Designing a minibinder against glutathione peroxidase

Target, glutathione peroxidase: MASQSSQTSVYDFTVKDARGKDVDLSIYKGKVLLIVNVASECGLTDSNYTELSQLYEKYKDQGFEILAFPCNQFGAQEPGNNEQILEFACTRFKAEYPIFDKIDVNGDNASPLYKFLKSGNWGLYAGDIQWNFSKYLINKDGQVARRYYPTTSPLSLEISEINAEK

Starting minibinder: QPPGPIFLELMRQFNAHSGDRAALRRIMRRVRRLHRETGGRLMSEEDFELLEVVYNDFMRALARQ

Structure prediction before any mutation:
């Protein structure tokens, strides 16, 4: 039996960091997570990266983590390699949260993590990712608590929603 | 909430015409008119807001070519 078919939380997944090294997401156990697919050339890029940095600075020491996954599937708006993506996000927007290896989020080659996020059996909308900067809020048990549209700004997530999931 | 069927069809149309500035403008002009004429009931507010973002991204990409 494949152990991957029994996965029940985000903490059961391994992803690749920007250098291609495996990262077991169980290292984030006990934290509230915001998982976001990102792109450098989207109309939503500047506002989202600016607000993600502000959100992270405020809550990173309170059991909160942002996990950003570059994705080129929406408008081909993330064409760069991982080094260019990190340089853009880190130097222009001071992104200090993890930015991982570029992935697919839709289709047959979607990241296993995103297939799990999209499964929807926790009362959330099931279905494909709509555009750049779709957001998933993950509770301390590694379950999807909420899914947000790309147009939902990072700062519009009230502290009460983040704290309620702690 | 999942995107509605009208939004999904318009996304298909934008992709099919991704290199055709005039077609994209005609489609979006018609969509804006119908959305206004239906009192904002053509699609959800969230879908319409996202469609505006997507349209502007396609137009920006064309301007860079």
């Amino acid at each position: 039996m494949a152990s991957q078919s029994s996965q029940t939380s985000v903490y059961d997944f391994t992803v690749k960091d920007a250098r291609g090294k495996d990262v077991d997401l169980s290292i984030y156990k006990g934290k509230v997570l915001l998982i976001v697919n990102v792109a450098s050339e989207c109309g939503l890029t500047d506002s989202n990266y600016t607000e993600l940095s502000q959100l992270y600075e405020k809550y990173k020491d309170q059991g909160f983590e942002i996990l950003a996954f570059p994705c080129n599937q929406f408008g081909a708006q993330e064409p760069g390699n991982n080094e260019q993506i990190l340089e853009f996000a880190c130097t222009r927007f001071k992104a200090e949260y993890p930015i991982f290896d570029k992935i697919d989020v839709n289709g047959d080659n979607a990241s296993p993590l995103y297939k799990f996020l999209k499964s929807g059996n926790w009362g959330l909308y099931a279905g494909d990712i709509q555009w750049n900067f779709s957001k998933y809020l993950i509770n301390k048990d590694g379950q999807v608590a909420r899914r947000y549209y790309p147009t939902t700004s990072p700062l519009s997530l009230e502290i009460s929603e983040i704290n309620a999931e702690k | 909430q999942p995107p509605g069927p009208i939004f999904l069809e318009l996304m298909r149309q934008f992709n099919a015409h991704s290199g055709d500035r005039a077609a994209l403008r005609r489609i979006m002009r018609r969509v804006r008119r119908l959305h206004r004429e239906t009192g904002g009931r053509l699609m959800s507010e969230e879908d319409f807001e996202l469609l505006e973002v997507v349209y502007n991204d396609f137009m920006r990409a064309l301007a860079r070519q």

Every structure and binding outcome described here is a computational prediction, not a measurement.

1. Each candidate is made from the template, the best design so far, which at first is the starting minibinder. This one carries P2I, E49W, V53T and V54T. The binder's loop residue Pro2 grazes target Tyr149, while on helix 3, Glu49 grazes target Thr151, and Val53 and Val54 rest against target Leu44 and Trp131, respectively. The candidate is predicted to bind more weakly, and the template stays. No reliable bound arrangement emerges. Placing polar threonines against hydrophobic side chains may be costly, but the four effects cannot be separated.

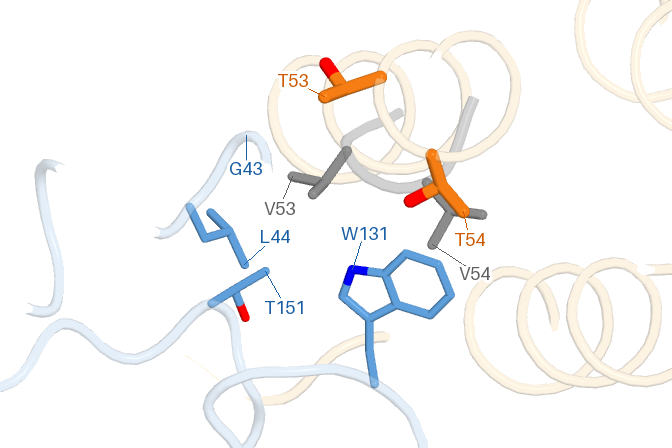
V53T and V54T near target Leu44 and Trp131, with old side chains in gray, new ones in orange and target residues in blue. Each close-up shows one of several predicted models, with close polar atoms joined by dashes; the text counts only contacts that most of the models share.

2. F58Y adds a hydroxyl to a ring on binder helix 3 that only brushes target Trp131. The result is a better predicted binder and becomes the template. Tyr58 lies against target Gly75 and Trp131. Binder Phe7 and Leu50 also reach target Gln130, although Leu50 leaves target Tyr149. Fuller contact around the tryptophan probably contributes.

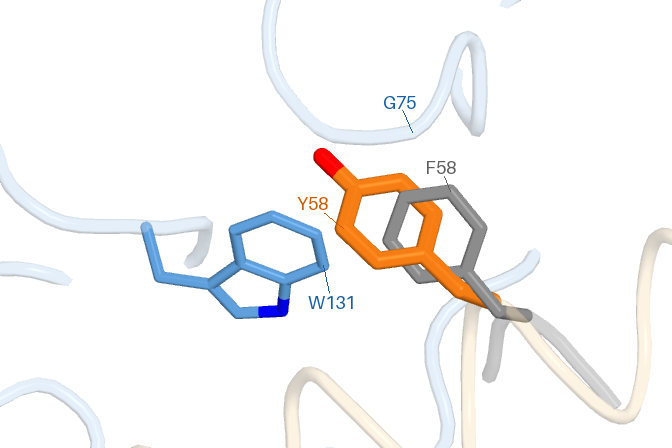
F58Y beside target Gly75 and Trp131.

3. P2W replaces a binder loop proline that skims target Leu124 and Tyr149. Predicted binding tightens, and the mutation is carried forward. Trp2 meets target Tyr125, Gln130 and Arg147, while binder Leu50 loses its contact with Gln130. The broad indole ring plausibly covers surface that proline misses in this template.

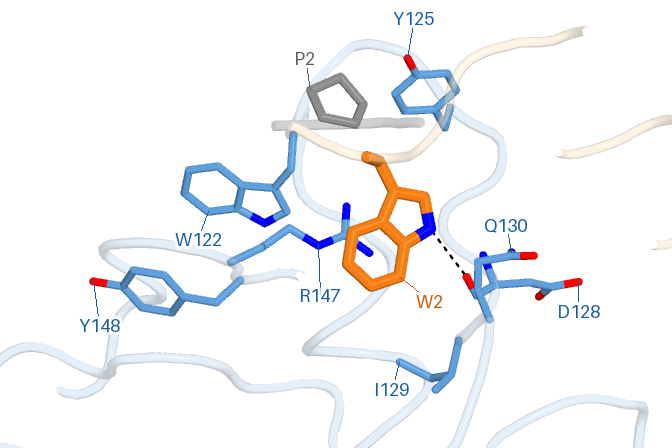
P2W among target residues including Tyr125, Gln130 and Arg147.

4. This candidate combines W2F, S44T, E46D and Y58H. Binder Trp2 contacts target Tyr125, Gln130 and Arg147. Target Tyr149 is touched lightly by the binder's loop residue Ser44 and more fully by its helix 3 residue Glu46, and binder Tyr58 sits against target Trp131. The candidate is a far poorer predicted binder and is dropped. Its placement on the target is uncertain. Three contacting side chains shrink at once, which may explain the loss, though none can be singled out.

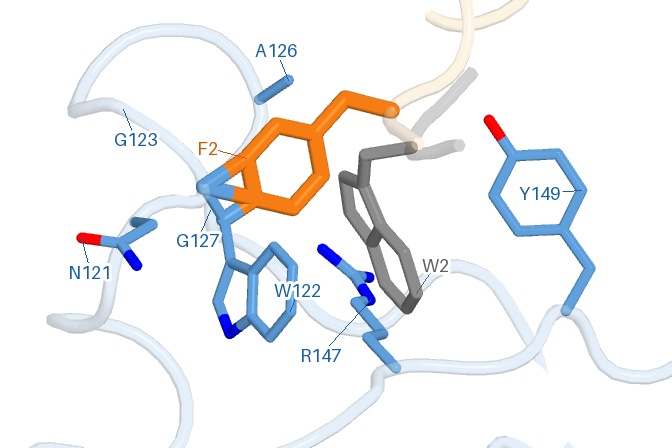
W2F with nearby target residues, including Trp122, Arg147 and Tyr149.

5. G19K puts a long, positive side chain in a binder loop, where glycine has no lasting contact with the target. Predicted binding is essentially unchanged, so the template stays. Lys19 finds no partner either, which probably explains the indifference. Binder Asp57 loses its packing against target Trp131 but keeps the hydrogen bond to it.

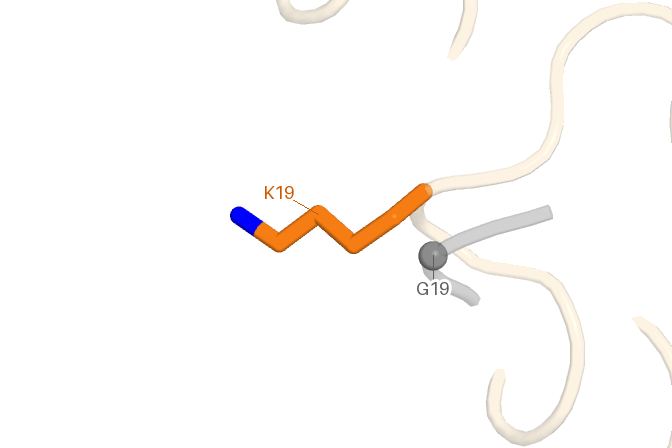
G19K, with no target residue close enough to draw.

6. Next come W2P, D47E, E49K and E52R. Binder Trp2 lies against target Tyr125, Gln130 and Arg147. On helix 3, Asp47 touches and hydrogen-bonds to target Tyr149, Glu49 rests on target Thr151, and Glu52 has no consistent partner. This candidate is predicted to bind more tightly and becomes the template. Glu47 and Lys49 keep their predecessors' contacts, and Arg52 stays free. The restored Pro2 meets target Trp122, as does binder Pro3, which leaves target Gln130. Binder Leu8 and Met11 gain target Ala126 and Gln130, respectively. The rearranged N-terminal contacts or the more positive helix 3 could be responsible. Either way, tryptophan at position 2 is dispensable in this combination.

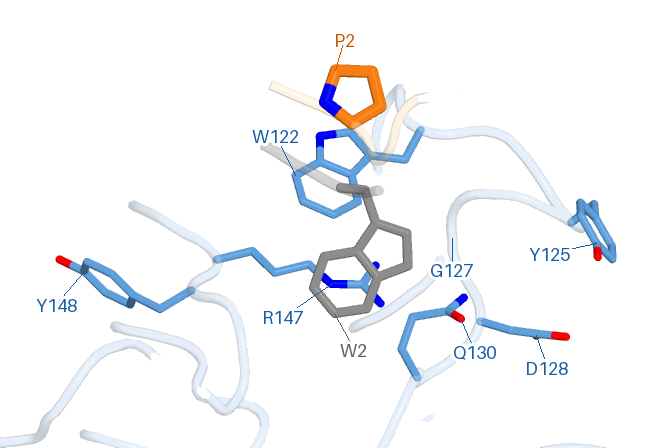
W2P among target residues including Trp122, Tyr125, Gln130 and Arg147.

7. G19K is now made in the updated template, where binder Gly19 still has no regular target partner. The candidate is predicted to bind about as tightly as before and is not kept. Lys19 again stays out of the interface, suggesting that this loop position matters little in either background.

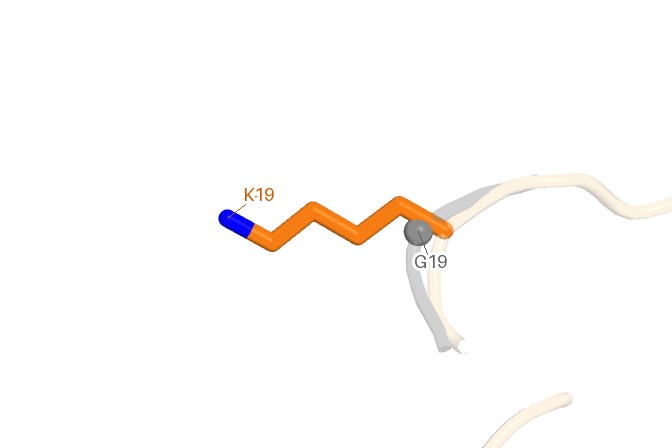
G19K in the binder, with no target residue near enough to show.

8. Q1V and F7L alter the binder's N-terminal region. Gln1 brushes target Trp122 and Tyr149, and Phe7, on helix 1, leans on target Gln130. Predicted binding is much weaker, and the template stands. Val1 makes a backbone hydrogen bond to target Tyr149, but Leu7 holds no stable contact. Binder Pro3 shifts from target Trp122 to Gln130, binder Leu8 leaves target Ala126, and binder Glu46 loses its hydrogen bond to target Thr152. Removing the aromatic ring may unseat helix 1, although Q1V could share the blame.

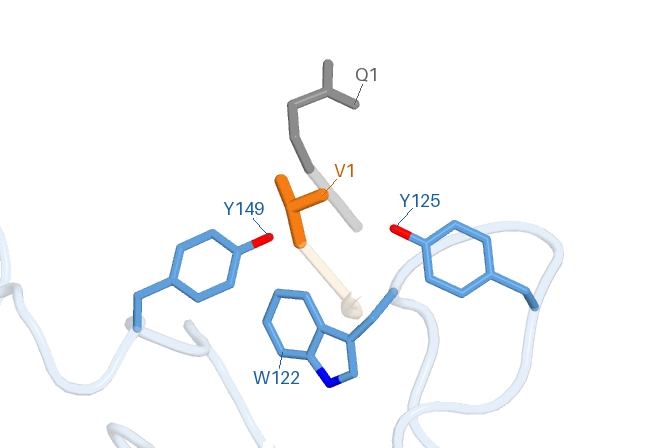
Q1V near target Trp122, Tyr125 and Tyr149.

9. D57L exchanges a carboxylate on binder helix 3 for a hydrocarbon of similar shape. Asp57 nestles against target Cys42, Gln77 and Trp131, hydrogen-bonding to the latter two and to the backbone of target Gly43. This single mutation gives a far poorer predicted binder, which is discarded. No dependable complex is modelled. A leucine side chain cannot accept hydrogen bonds, so loss of this polar network is the likely cause.

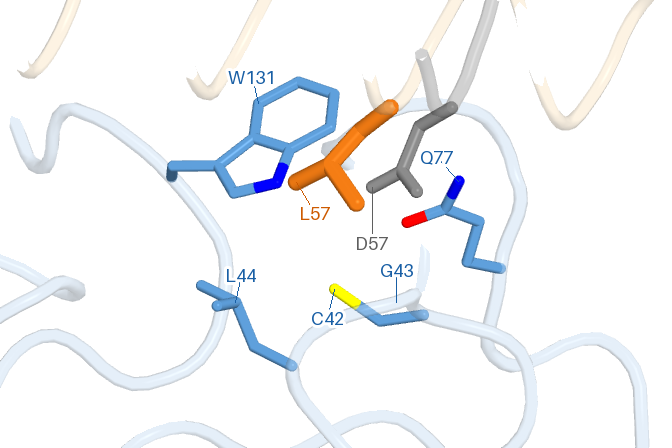
D57L surrounded by target Cys42, Gly43, Leu44, Gln77 and Trp131.

10. P2I, F7L, E46R and D57E arrive together. Binder Pro2 contacts target Trp122, and binder Phe7 contacts target Gln130. Binder Glu46 lies against target Tyr149 and hydrogen-bonds to target Thr151 and Thr152, while binder Asp57 bonds to target Gly43, Gln77 and Trp131. The candidate is predicted to bind far more weakly and is set aside. Its contacts cannot be assigned with confidence. Glu57 keeps the charge but may be too long for the network, and the charge reversal at 46 or either N-terminal mutation could also do harm.

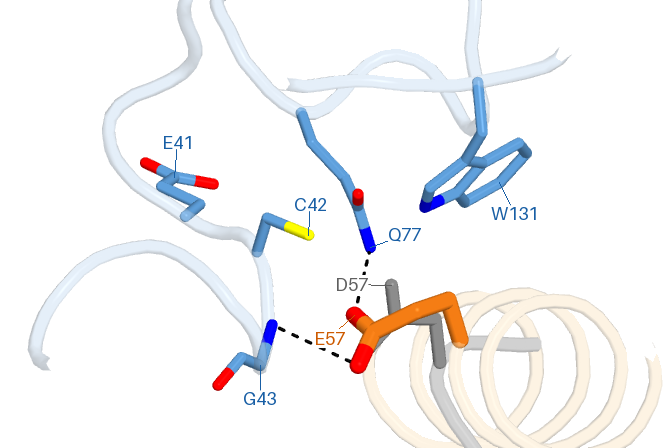
D57E beside target Glu41, Cys42, Gly43, Gln77 and Trp131.

11. G4S and M43F change two binder loop residues, neither in sustained contact with the target. The pair yields a better predicted binder, which becomes the template. Ser4 and Phe43 also stay off the target. Elsewhere, binder Pro3 gains target Tyr125, and binder Glu46 adds a hydrogen bond to target Thr151. Binder Pro2 and Pro3 leave target Trp122, and binder Leu8 leaves target Ala126. Direct contacts at the mutated positions do not explain the gain, which may come from altered loop shape.

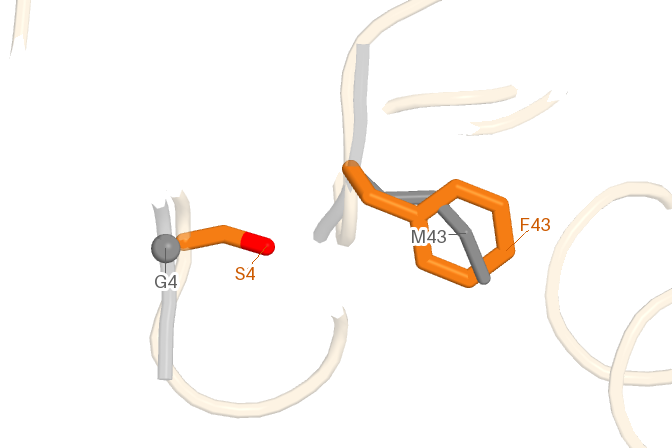
G4S and M43F, with no target residue within drawing distance.

12. K49I replaces a lysine on binder helix 3 that rests against target Thr151. Predicted binding weakens, so lysine is retained. Ile49 still touches that threonine, but the recently gained hydrogen bond from binder Glu46 to it disappears. A flexible, polar side chain may suit this spot better than a branched, hydrophobic one.

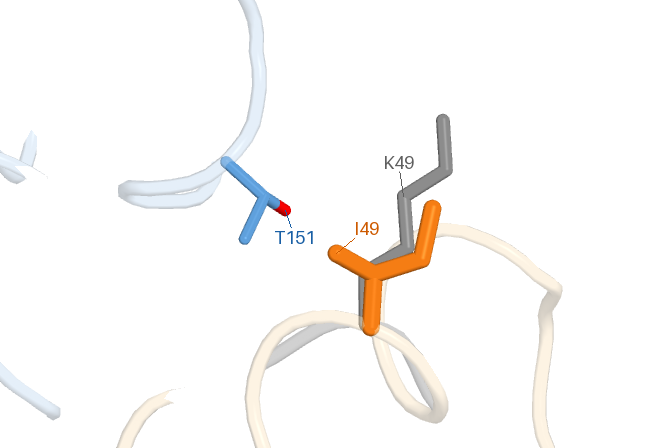
K49I next to target Thr151.

13. E46D and L50A shorten two side chains on binder helix 3. Glu46 contacts target Tyr149 and hydrogen-bonds to target Thr151 and the backbone of Thr152, while Leu50 sits among target Trp131, Pro150 and Thr151. A much poorer predicted binder results, and the template is unchanged. The candidate has no trustworthy placement. Aspartate may fall short of the hydrogen-bond partners and alanine may leave a cavity, but their shares are unknown.

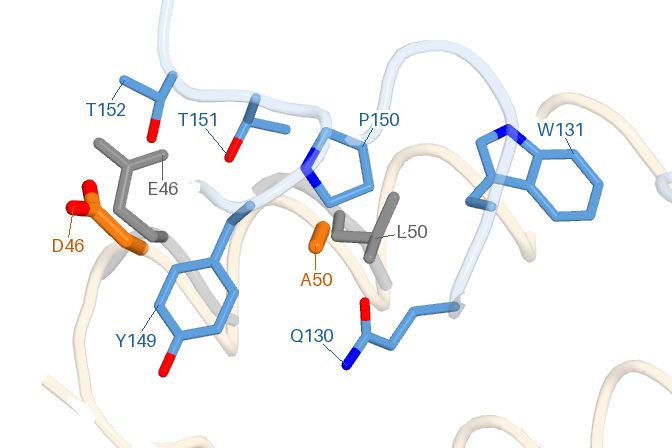
E46D and L50A with target residues including Trp131, Tyr149, Pro150, Thr151 and Thr152.

14. L50F introduces an aromatic ring where binder Leu50 meets target Trp131, Pro150 and Thr151. The candidate is predicted to bind far more weakly, and leucine stays. No clear binding mode is found. Since phenylalanine is also hydrophobic, the likely problem is a side chain too large or too flat for the space.

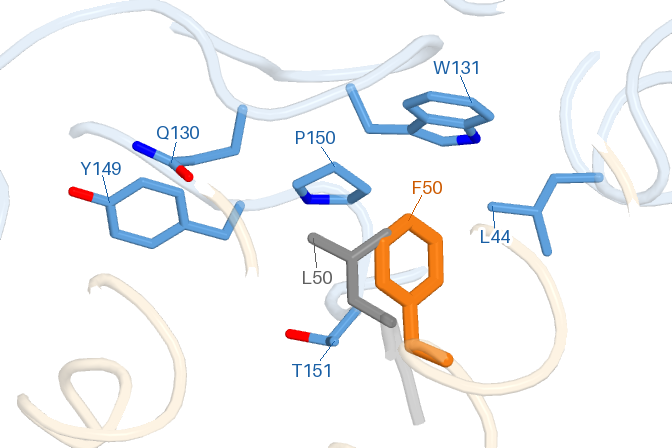
L50F among target residues including Trp131, Pro150 and Thr151.

15. K49Y is paired with D57L. Binder Lys49 touches target Thr151, and binder Asp57 hydrogen-bonds to target Gly43, Gln77 and Trp131. Predicted binding is far weaker, and neither mutation is kept. The modelled complex is too uncertain to read. D57L alone causes a large loss in candidate 9 and probably suffices here, so little can be learned about tyrosine at 49.

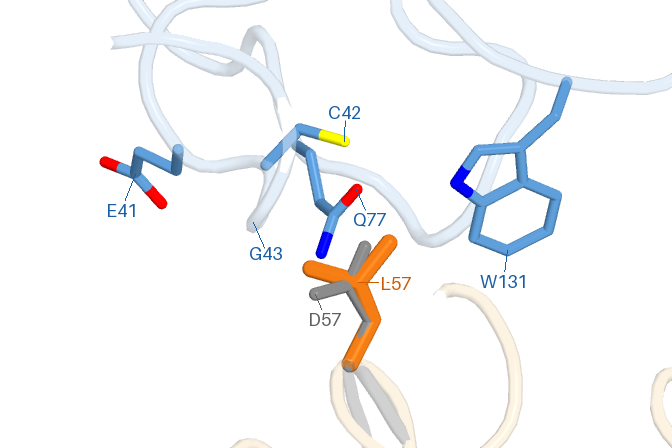
D57L overlaid on the template's pose, near target Cys42, Gly43, Gln77 and Trp131.

16. L50K and R64K both place lysine on binder helix 3. Leu50 fits against target Trp131, Pro150 and Thr151, whereas Arg64 only skims target Glu41. This is a far poorer predicted binder, so the template holds. No convincing bound structure appears. Putting a charge into the hydrophobic contact at 50 seems a likelier cause than the conservative change at 64, though neither is tested alone.

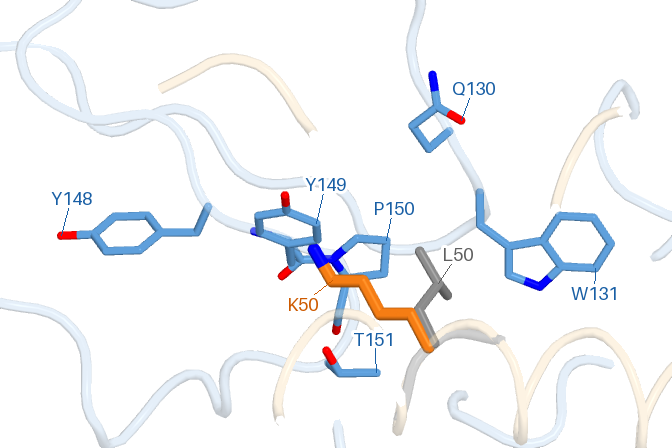
L50K overlaid on the template's pose, near target Trp131, Pro150 and Thr151.

The best design overall is candidate 11, which is predicted to bind far more tightly than the starting minibinder. It carries G4S, M43F, D47E, E49K, E52R and F58Y, with position 2 back at its original proline.

Final minibinder: QPPSPIFLELMRQFNAHSGDRAALRRIMRRVRRLHRETGGRLFSEEEFKLLRVVYNDYMRALARQ

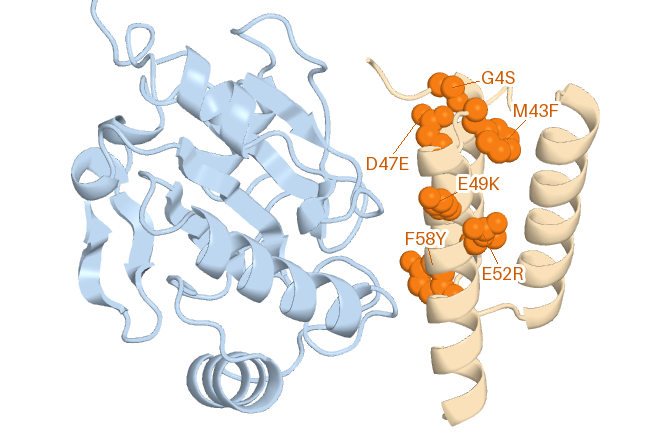
The whole final complex, with the target in pale blue, the binder in pale orange and side chains that differ from the start as orange spheres.

The predictions favor a binder that lays helix 3 across the target's loops, with two especially sensitive positions. At binder position 57 they favor aspartate, which hydrogen-bonds to target Gln77, Trp131 and the Gly43 backbone. At 50 they favor leucine, a medium-sized aliphatic side chain that fits against target Trp131, Pro150 and Thr151. Binder Val54 and Tyr58 add to the cover around that tryptophan, with tyrosine preferred to phenylalanine, and binder Val53 meets target Leu44.

Long polar side chains flank this core in the favored design. Binder Glu46 hydrogen-bonds to target Thr151 and Thr152, Glu47 to target Tyr149, and Arg60 to the backbone of target Glu41, while lysine is preferred to isoleucine at 49. Near the binder's N-terminus, Pro3 meets target Tyr125, the aromatic Phe7 meets target Gln130 and Tyr149, and Met11 also rests on that glutamine.

The clearest things to avoid are a hydrophobic replacement for binder Asp57 and a bulky ring in place of binder Leu50. On the less certain evidence of combined mutations, the predictions also disfavor a tiny or charged residue at 50, a longer acid at 57, a shorter or positive residue at 46, threonines at 53 and 54, and loss of the ring at 7.